# Fitting an antibody to the Cyn operon transcriptional activator

How can an antibody cover a surface that mixes exposed hydrocarbon with charges of both signs? This site on the Cyn operon transcriptional activator, from Pseudomonadota, poses that problem, because burying a charge means replacing the water around it. All structures and binding outcomes here are computed, not measured.

Target sequence: MERLKRMSVFAKVVELGSFTAAARQLQMSVSSISQTVAKLEDDLQVKLLNRSTRSLGLTEAGKIYYQGCRRMLYEAPGGA

Starting antibody Fv: VH: QVQLVQSGAELKKPGASVKLSCKASGYTFTRYDISWVKQATGQGLEWIGEIDPYNDDTYYNEKFKGRATLTADKSTSTAYMELRSLRSEDSAVYFCARRYGTTPLDIWGTGTTVTVSS VL: DIQMTQSPSSLSASVGDRVTITCKASDHIDDDLAWYQQKPGQAPRLLISGASDLETGVPSRFSGSGTGKDYTLTISSLQPEDFATYYCQQYKELPLTFGGGTKVEIK

A model of the two together, with the target as the first chain:
């Protein structure tokens, strides 16, 4: 249950390419978004996002995880 | 509670080095970058650099490259900044602060005053 | 590097006044702008991120606005505890850069 909420926050950041944009759409602070993603990384024991300040970037693990998030959140089992 | 606790004040002579510490608690140390920021007396804020404690990647403001060295010790959840060849203009308060990638500095340390005098 | 130009450098105001501080970036920063409050002898405190998103625990009298290169911090009704120096800061790219600060003095 908490994992699914963290997955959807992470997916939104990736979809919008911006922590600022995700914060607005989800009505969360930027700090709350970053804490959620950091906790997800803790649970997975992997880094999902690059620390670049020019653009949001996915790590190799982040790309794989994001595709999994899309399947679970947007493509319902047995129907999509 | 999330906090960054910094080492105590330092008095140094010109030409010496100083190594400042920043101990993190209340969160997983390797999930956030640690930035270092200088504030000379009565002056604004100047970013020195940052370290990613996960893999020890460092990024420096060009003004400090070659004199500042950032390190982290995962086992103690402590970040360090060493500043070499101190000059009087290095007299300042030095803060550590954390951020997550392209986000602002959400938690700041208590600051360490460095005084460089002959 | 992206320079941040902040104005005014200082101002005096009375309790209850509306205070406005401006910050201009030398390049577009896509609203990756933060505002910090710093009281004498203390570390800066994050007030606003994303140009307009209020951090948890920050009073609602603080607000941020702007886009592109031009950003504003507003205090709608100044309180005695708002005596401080305020900094804007871009986090679009490294090096992180701050405005020169605005010292708010209460008359």
């Amino acid at each position: 249950m908490e994992r699914l909420k963290r997955m959807s926050v992470f997916a939104k950041v990736v979809e919008l390419g911006s922590f600022t944009a995700a914060a607005r759409q989800l009505q969360m602070s930027v700090s709350s978004i970053s804490q959620t993603v950091a906790k997800l990384e803790d649970d997975l024991q992997v880094k999902l996002l690059n620390r670049s300040t020019r653009s949001l970037g996915l790590t190799e693990a982040g790309k794989i995880y994001y595709q999994g998030c899309r399947r679970m959140l947007y493509e319902a089992p047995g129907g999509a | 509670q999330v906090q960054l606790v910094q080492s105590g004040a330092e008095l140094k002579k010109p030409g010496a080095s100083v190594k400042l510490s920043c101990k993190a608690s209340g969160y997983t140390f390797t999930r956030y970058d640690i930035s270092w920021v200088k504030q000379a007396t009565g002056q604004g804020l100047e970013w020195i650099g940052e370290i990613d404690p996960y893999n020890d990647d460092t990024y420096y403001n060009e003004k400090f490259k070659g004199r500042a060295t950032l390190t982290a010790d995962k086992s103690t959840s402590t970040a360090y900044m060493e500043l070499r060849s101190l000059r009087s203009e290095d007299s300042a308060v030095y803060f550590c602060a954390r951020r997550y990638g392209t986000t602002p500095l959400d938690i700041w340390g208590t600051g360490t005053t460095v005084t460089v005098s002959s | 590097d992206i320079q941040m130009t902040q104005s005014p450098s200082s101002l005096s105001a009375s309790v209850g006044d509306r205070v406005t501080i401006t910050c201009k970036a030398s390049d577009h920063i896509d609203d990756d702008l933060a505002w910090y409050q710093q009281k004498p002898g203390q570390a800066p405190r994050l007030l606003i991120s994303g140009a307009s998103d209020l951090e948890t625990g920050v009073p609602s009298r603080f607000s941020g606005s702007g886009t592109g290169k031009d950003y504003t911090l507003t205090i709608s009704s100044l309180q005695p505890e708002d005596f401080a120096t305020y900094y804007c800061q871009q986090y679009k790219e490294l090096p992180l850069t701050f405005g020169g600060g605005t010292k708010v003095e209460i008359k």

Numbering is sequential along each chain. Antibody residues are marked heavy or light; all others are the target's. Each variant is compared with the parent sequence, the best design so far, which stays unless a variant improves on it.

## Variant 1

Problem: True or false: heavy T102W would cost predicted binding.

Solution: False; it is retained. In CDR-H3, threonine rests on T53, whereas tryptophan spreads across F19, L49, N50, R51 and L56. Heavy T30 loses its backbone hydrogen bond to R51, perhaps offsetting the added surface.

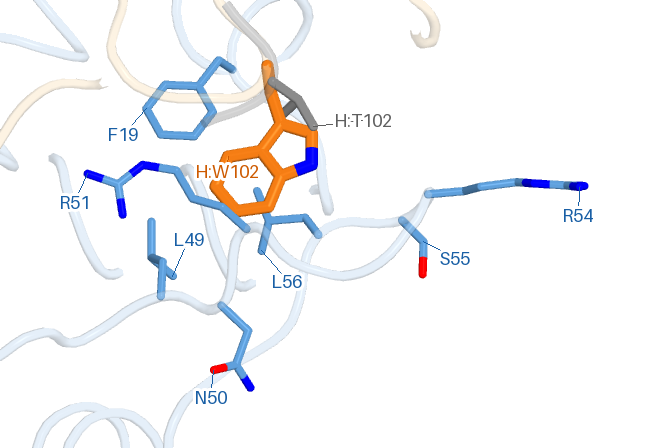
Heavy T102W near F19, L49 and L56, with the old side chain gray, the new orange and target residues blue. The close-ups each come from a single predicted structure, whose polar contacts are dashed; some don't hold up in repeat predictions, and the text doesn't count them.

## Variant 2

Problem: Does light G50E weaken the modelled interaction?

Solution: Yes, severely. This CDR-L2 glycine hydrogen-bonds to R24 through its backbone. Glutamate might seem a natural partner for arginine, but no reliable pose emerges, suggesting too little room for it.

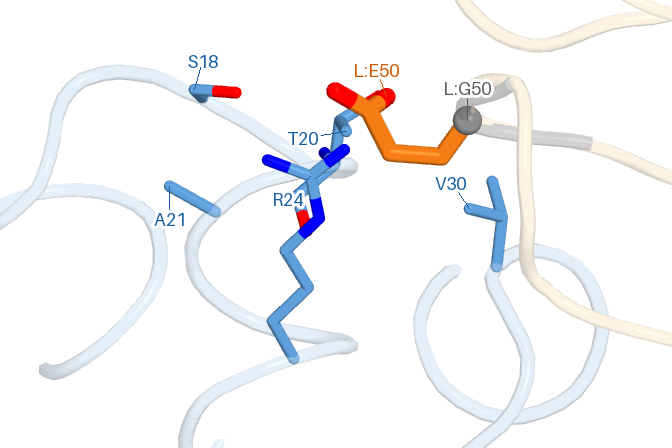
Light G50E laid onto the parent's pose, near T20, R24 and V30.

## Variant 3

Problem: Does heavy D52G cost us any predicted binding?

Solution: No; binding holds. The CDR-H2 aspartate's salt bridges to K47 and R51 vanish, but heavy E50 and heavy Y59 engage R51, apparently compensating.

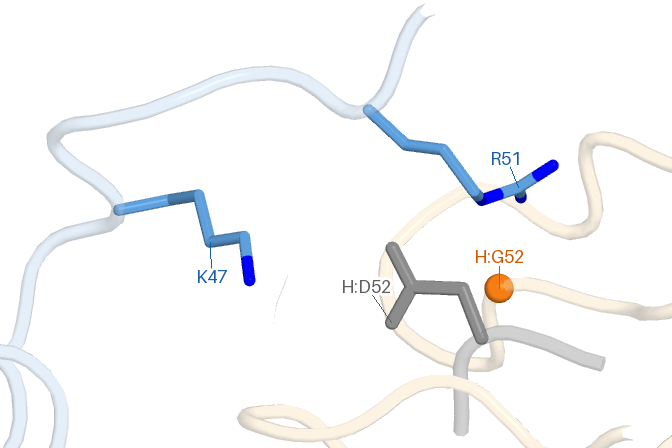
Heavy D52G beside K47 and R51.

## Variant 4

Problem: Is predicted binding worse or better with heavy Y100W/D106H?

Solution: Much worse, with no dependable pose. The CDR-H3 tyrosine lies against F19, S34, V37 and A38 and hydrogen-bonds to E41, while the aspartate only grazes the target. Tryptophan may be too bulky, though neither edit is isolated.

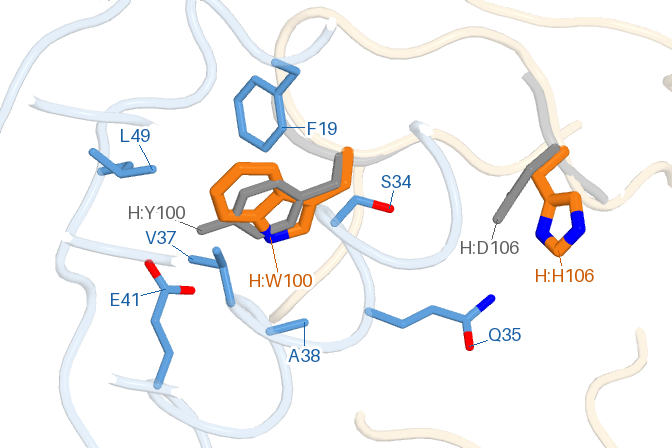
Heavy Y100W/D106H near F19, Q35, V37 and E41.

## Variant 5

Problem: Would heavy R31N strengthen the modelled grip?

Solution: No, it stays roughly where it was. In CDR-H1, asparagine gives up arginine's salt bridge to D42 and hydrogen-bonds to the A38 backbone. That bridge seems dispensable.

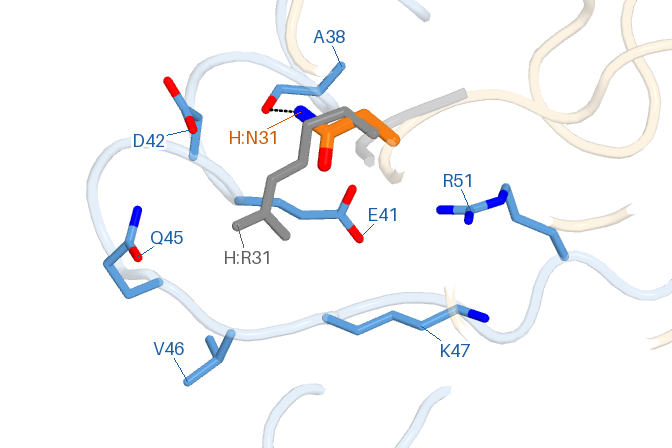
Heavy R31N near A38, E41 and D42.

## Variant 6

Problem: True or false: heavy T102I with light Y91R would cost predicted binding.

Solution: True, a great deal. Isoleucine keeps T53 and adds F19, but in CDR-L3 arginine drops tyrosine's hydrogen bond to T20, and light D32 loses its own. Leaving T20 without these partners is the likelier cause.

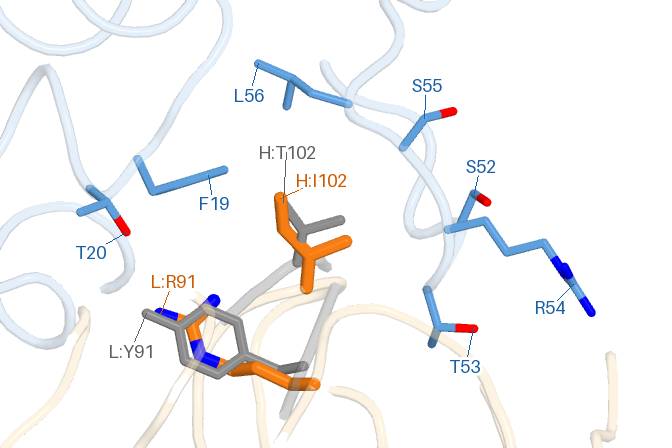
Heavy T102I and light Y91R near F19, T20 and T53.

## Variant 7

Problem: Does heavy Y100H weaken the predicted interaction?

Solution: Yes. Histidine keeps the E41 hydrogen bond and much of the packing but loses S34, and the contacts around R51 rearrange. The smaller, more polar ring probably fills this site less well.

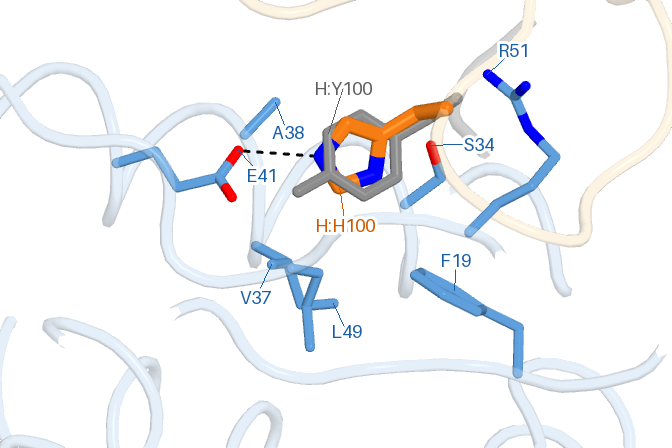
Heavy Y100H near F19, S34, V37 and E41.

## Variant 8

Problem: Does light L54W/L94D cost us anything in predicted binding?

Solution: No, it gains, and becomes the parent sequence. Light 54, in CDR-L2, only brushes S29 either way. In CDR-L3, aspartate keeps leucine's T53 contact and adds a salt bridge to R51, plausibly the source of the gain. R51 also exchanges heavy D52 for heavy E50 and heavy Y59.

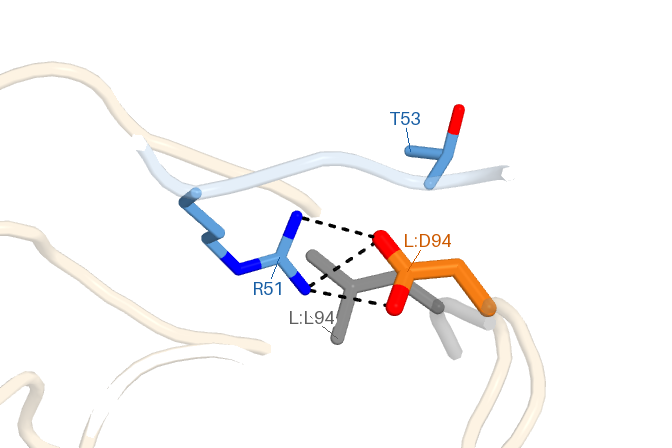
Light L94D beside R51 and T53.

## Variant 9

Problem: Is modelled binding worse or better with heavy Y32L/R99Q/Y100W?

Solution: Far worse, and the pose is uncertain. Removing a positive charge near R51 sounds helpful, but the tyrosines covering A38 go too. Heavy Y100W again accompanies a steep fall, and again has company.

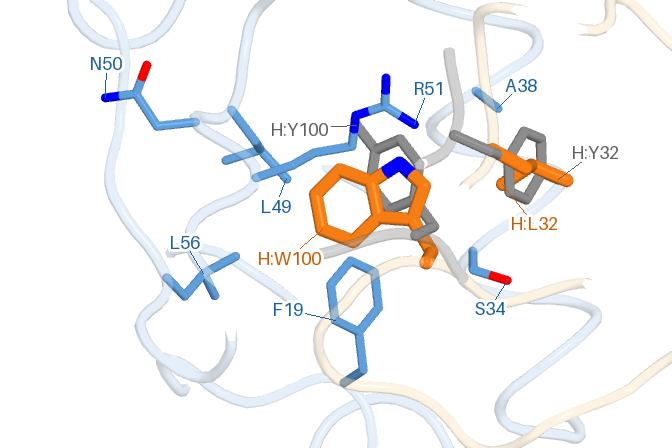
Heavy Y100W and Y32L near F19, A38 and L49.

## Variant 10

Problem: Would heavy Y54R/Y59K strengthen the predicted grip?

Solution: No, it weakens sharply, leaving no trustworthy pose. These CDR-H2 tyrosines lie against K47 and R51 respectively. Replacing both with cations presumably turns packing into repulsion.

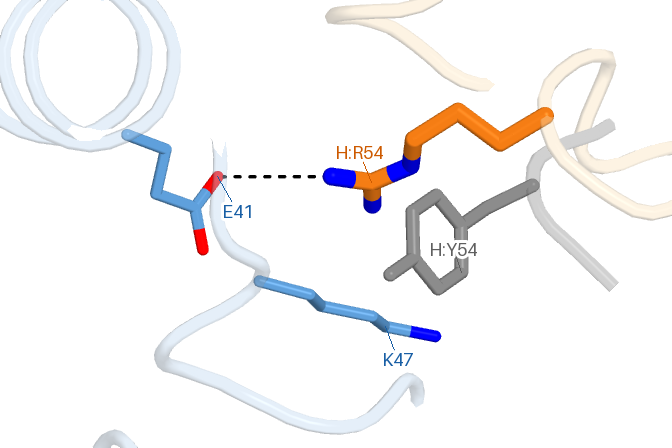
Heavy Y54R near E41 and K47.

## Variant 11

Problem: True or false: heavy R31L would cost predicted binding.

Solution: False; it gains, and this becomes the parent sequence. Leucine surrenders the D42 salt bridge but lies against E41, D42 and K47, while heavy D33 gains a bridge to K47. Since asparagine brings no gain, hydrocarbon packing probably matters beyond simply removing the charge.

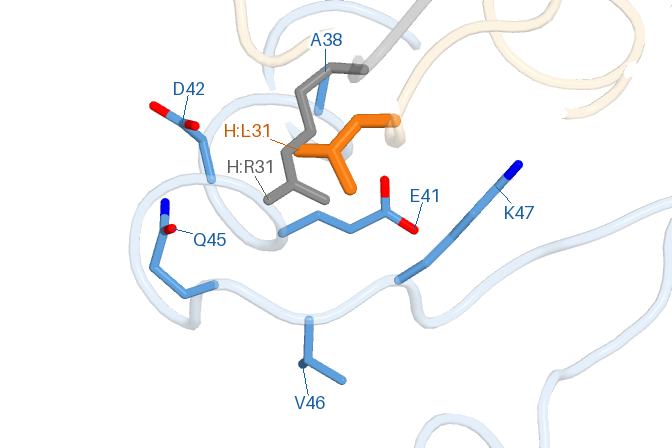
Heavy R31L near E41, D42 and K47.

## Variant 12

Problem: Does heavy D33T with light D94E weaken the modelled interaction?

Solution: Yes. In CDR-H1, threonine touches R51 but cannot keep aspartate's bridges to K47 and R51. Glutamate preserves the charge at light 94 yet finds no stable contact, so reach may matter too. Either edit could be responsible.

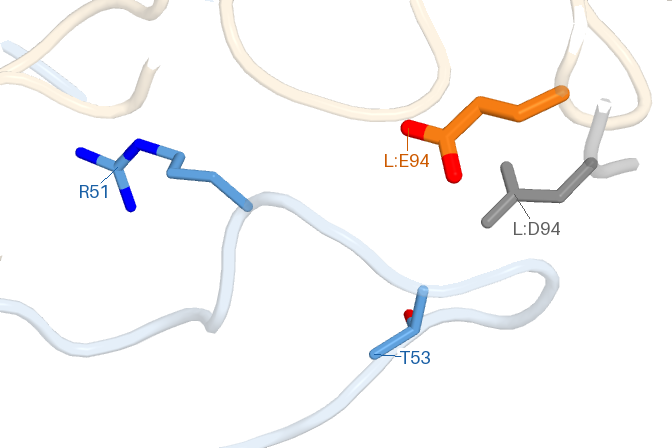
Light D94E near R51 and T53.

## Variant 13

Problem: Does heavy T102Y with light D53F/E55Q cost us predicted binding?

Solution: Yes, binding falls. Tyrosine adds contact with R54 and S55, and glutamine, like glutamate, skims S31. Phenylalanine covers more surface from CDR-L2 but forfeits aspartate's R24 salt bridge and V30 backbone hydrogen bond. The extra packing may not repay those losses.

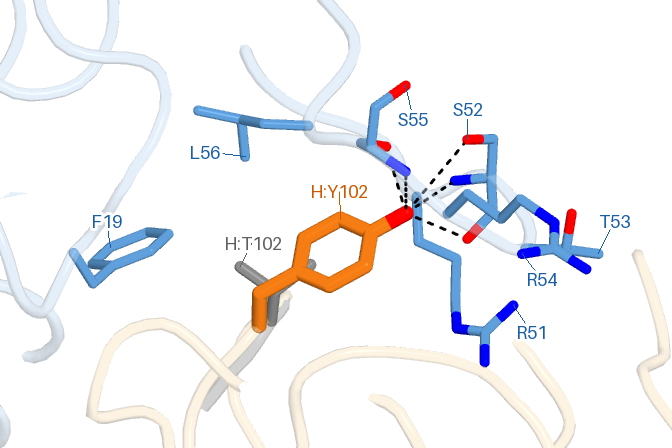
Heavy T102Y near R51, R54, S55 and L56.

## Variant 14

Problem: Is predicted binding worse or better with light S49Q/D94R?

Solution: Much worse. The framework glutamine touches V30 as serine does. Arginine, however, replaces an acid paired with R51, and the bridges from heavy D33 to K47 and heavy E50 to R51 also break. Charge reversal is the likely cause.

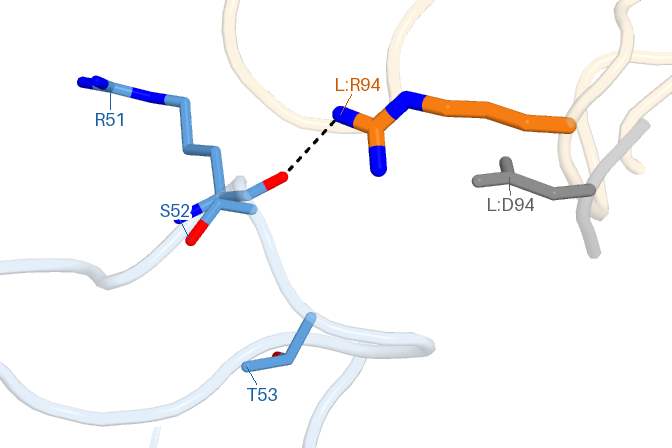
Light D94R near R51, S52 and T53.

## Variant 15

Problem: Would heavy L31R/G101T strengthen the modelled grip?

Solution: No, it hardly moves. Arginine regains D42 but loses leucine's K47 contact. In CDR-H3, threonine reaches L49, N50 and L56, where glycine merely grazes F19. Since leucine is favored over arginine on its own, threonine may be making up the difference.

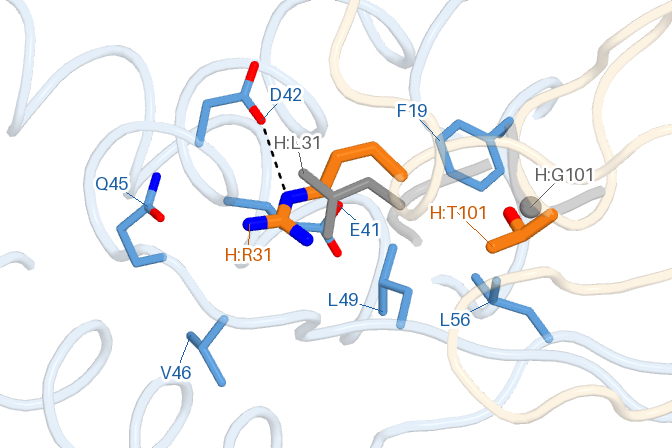
Heavy L31R/G101T near E41, D42, L49 and L56.

## Variant 16

Problem: True or false: heavy R99K/G101V with light W54L would cost predicted binding.

Solution: False; it gains, and becomes the parent sequence. Lysine leaves a positive charge near R51, and the restored leucine makes no lasting contact. Valine settles against F19, L49 and N50. Filling this largely nonpolar space plausibly outweighs the lost bridges from heavy D33 to R51 and light E93 to R54, though no edit is isolated.

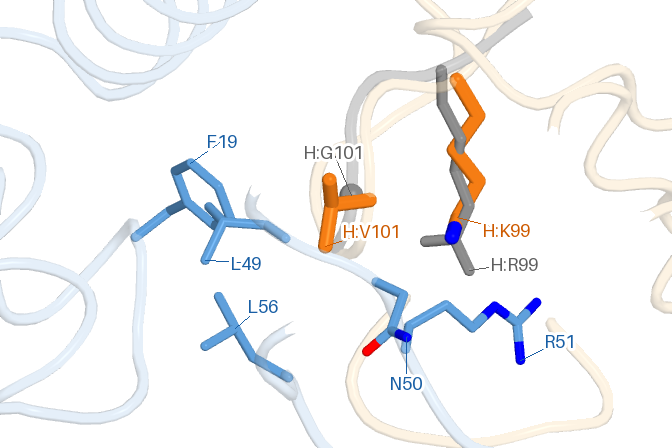
Heavy G101V/R99K near F19, L49, N50 and R51.

## Variant 17

Problem: Does heavy K99R/T102N with light D94L weaken the predicted interaction?

Solution: Yes, greatly. Arginine makes no steady contact, and asparagine keeps threonine's contact with L56. Leucine touches R51 but loses the salt bridge and the backbone hydrogen bond with T53. That is the clearest suspect, although neighboring packing also loosens.

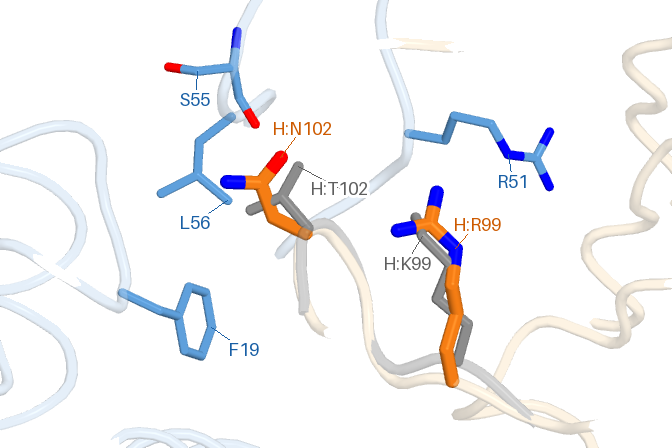
Heavy T102N/K99R near F19, R51 and L56.

## What does this target want?

The best design is variant 16, predicted to bind far better than the start, with a confidently modelled interface. It carries heavy R31L/R99K/G101V and light L94D.

Final sequence: VH: QVQLVQSGAELKKPGASVKLSCKASGYTFTLYDISWVKQATGQGLEWIGEIDPYNDDTYYNEKFKGRATLTADKSTSTAYMELRSLRSEDSAVYFCARKYVTTPLDIWGTGTTVTVSS VL: DIQMTQSPSSLSASVGDRVTITCKASDHIDDDLAWYQQKPGQAPRLLISGASDLETGVPSRFSGSGTGKDYTLTISSLQPEDFATYYCQQYKEDPLTFGGGTKVEIK

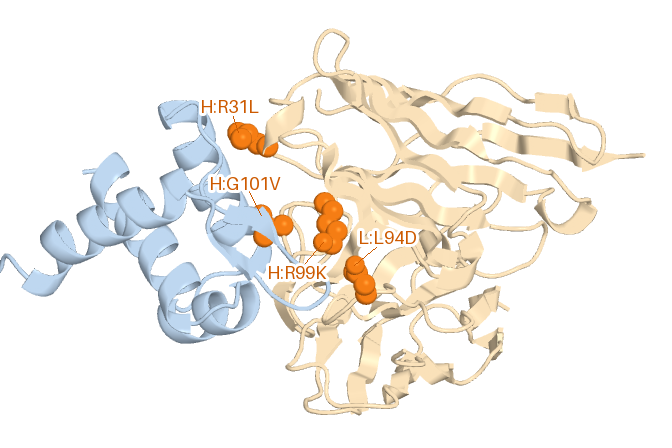
The final complex, with the target pale blue, the antibody pale orange and side chains differing from the start as orange spheres.

The predictions favor a nonpolar center: tyrosine at heavy 100, covering F19, V37 and A38 while hydrogen-bonding to E41, and a small branched side chain at heavy 101 against L49. Heavy 31 does best with leucine, even beside the acidic E41 and D42.

Around this center, they favor acids facing the target's bases: aspartate at light 94 and glutamate at heavy 50 for R51, aspartate at heavy 33 for K47, and aspartates at light 31 and 53 for R24. The tyrosines at heavy 54 and 59, glycine at light 50 and hydrogen-bond partners for T20 appear worth keeping.

They discourage new cations facing K47 or R51, glutamate at light 50, and histidine or probably tryptophan at heavy 100. Aromatic bulk at heavy 102 adds contacts without a predicted gain. Several of these preferences rest on combined edits and remain inferences.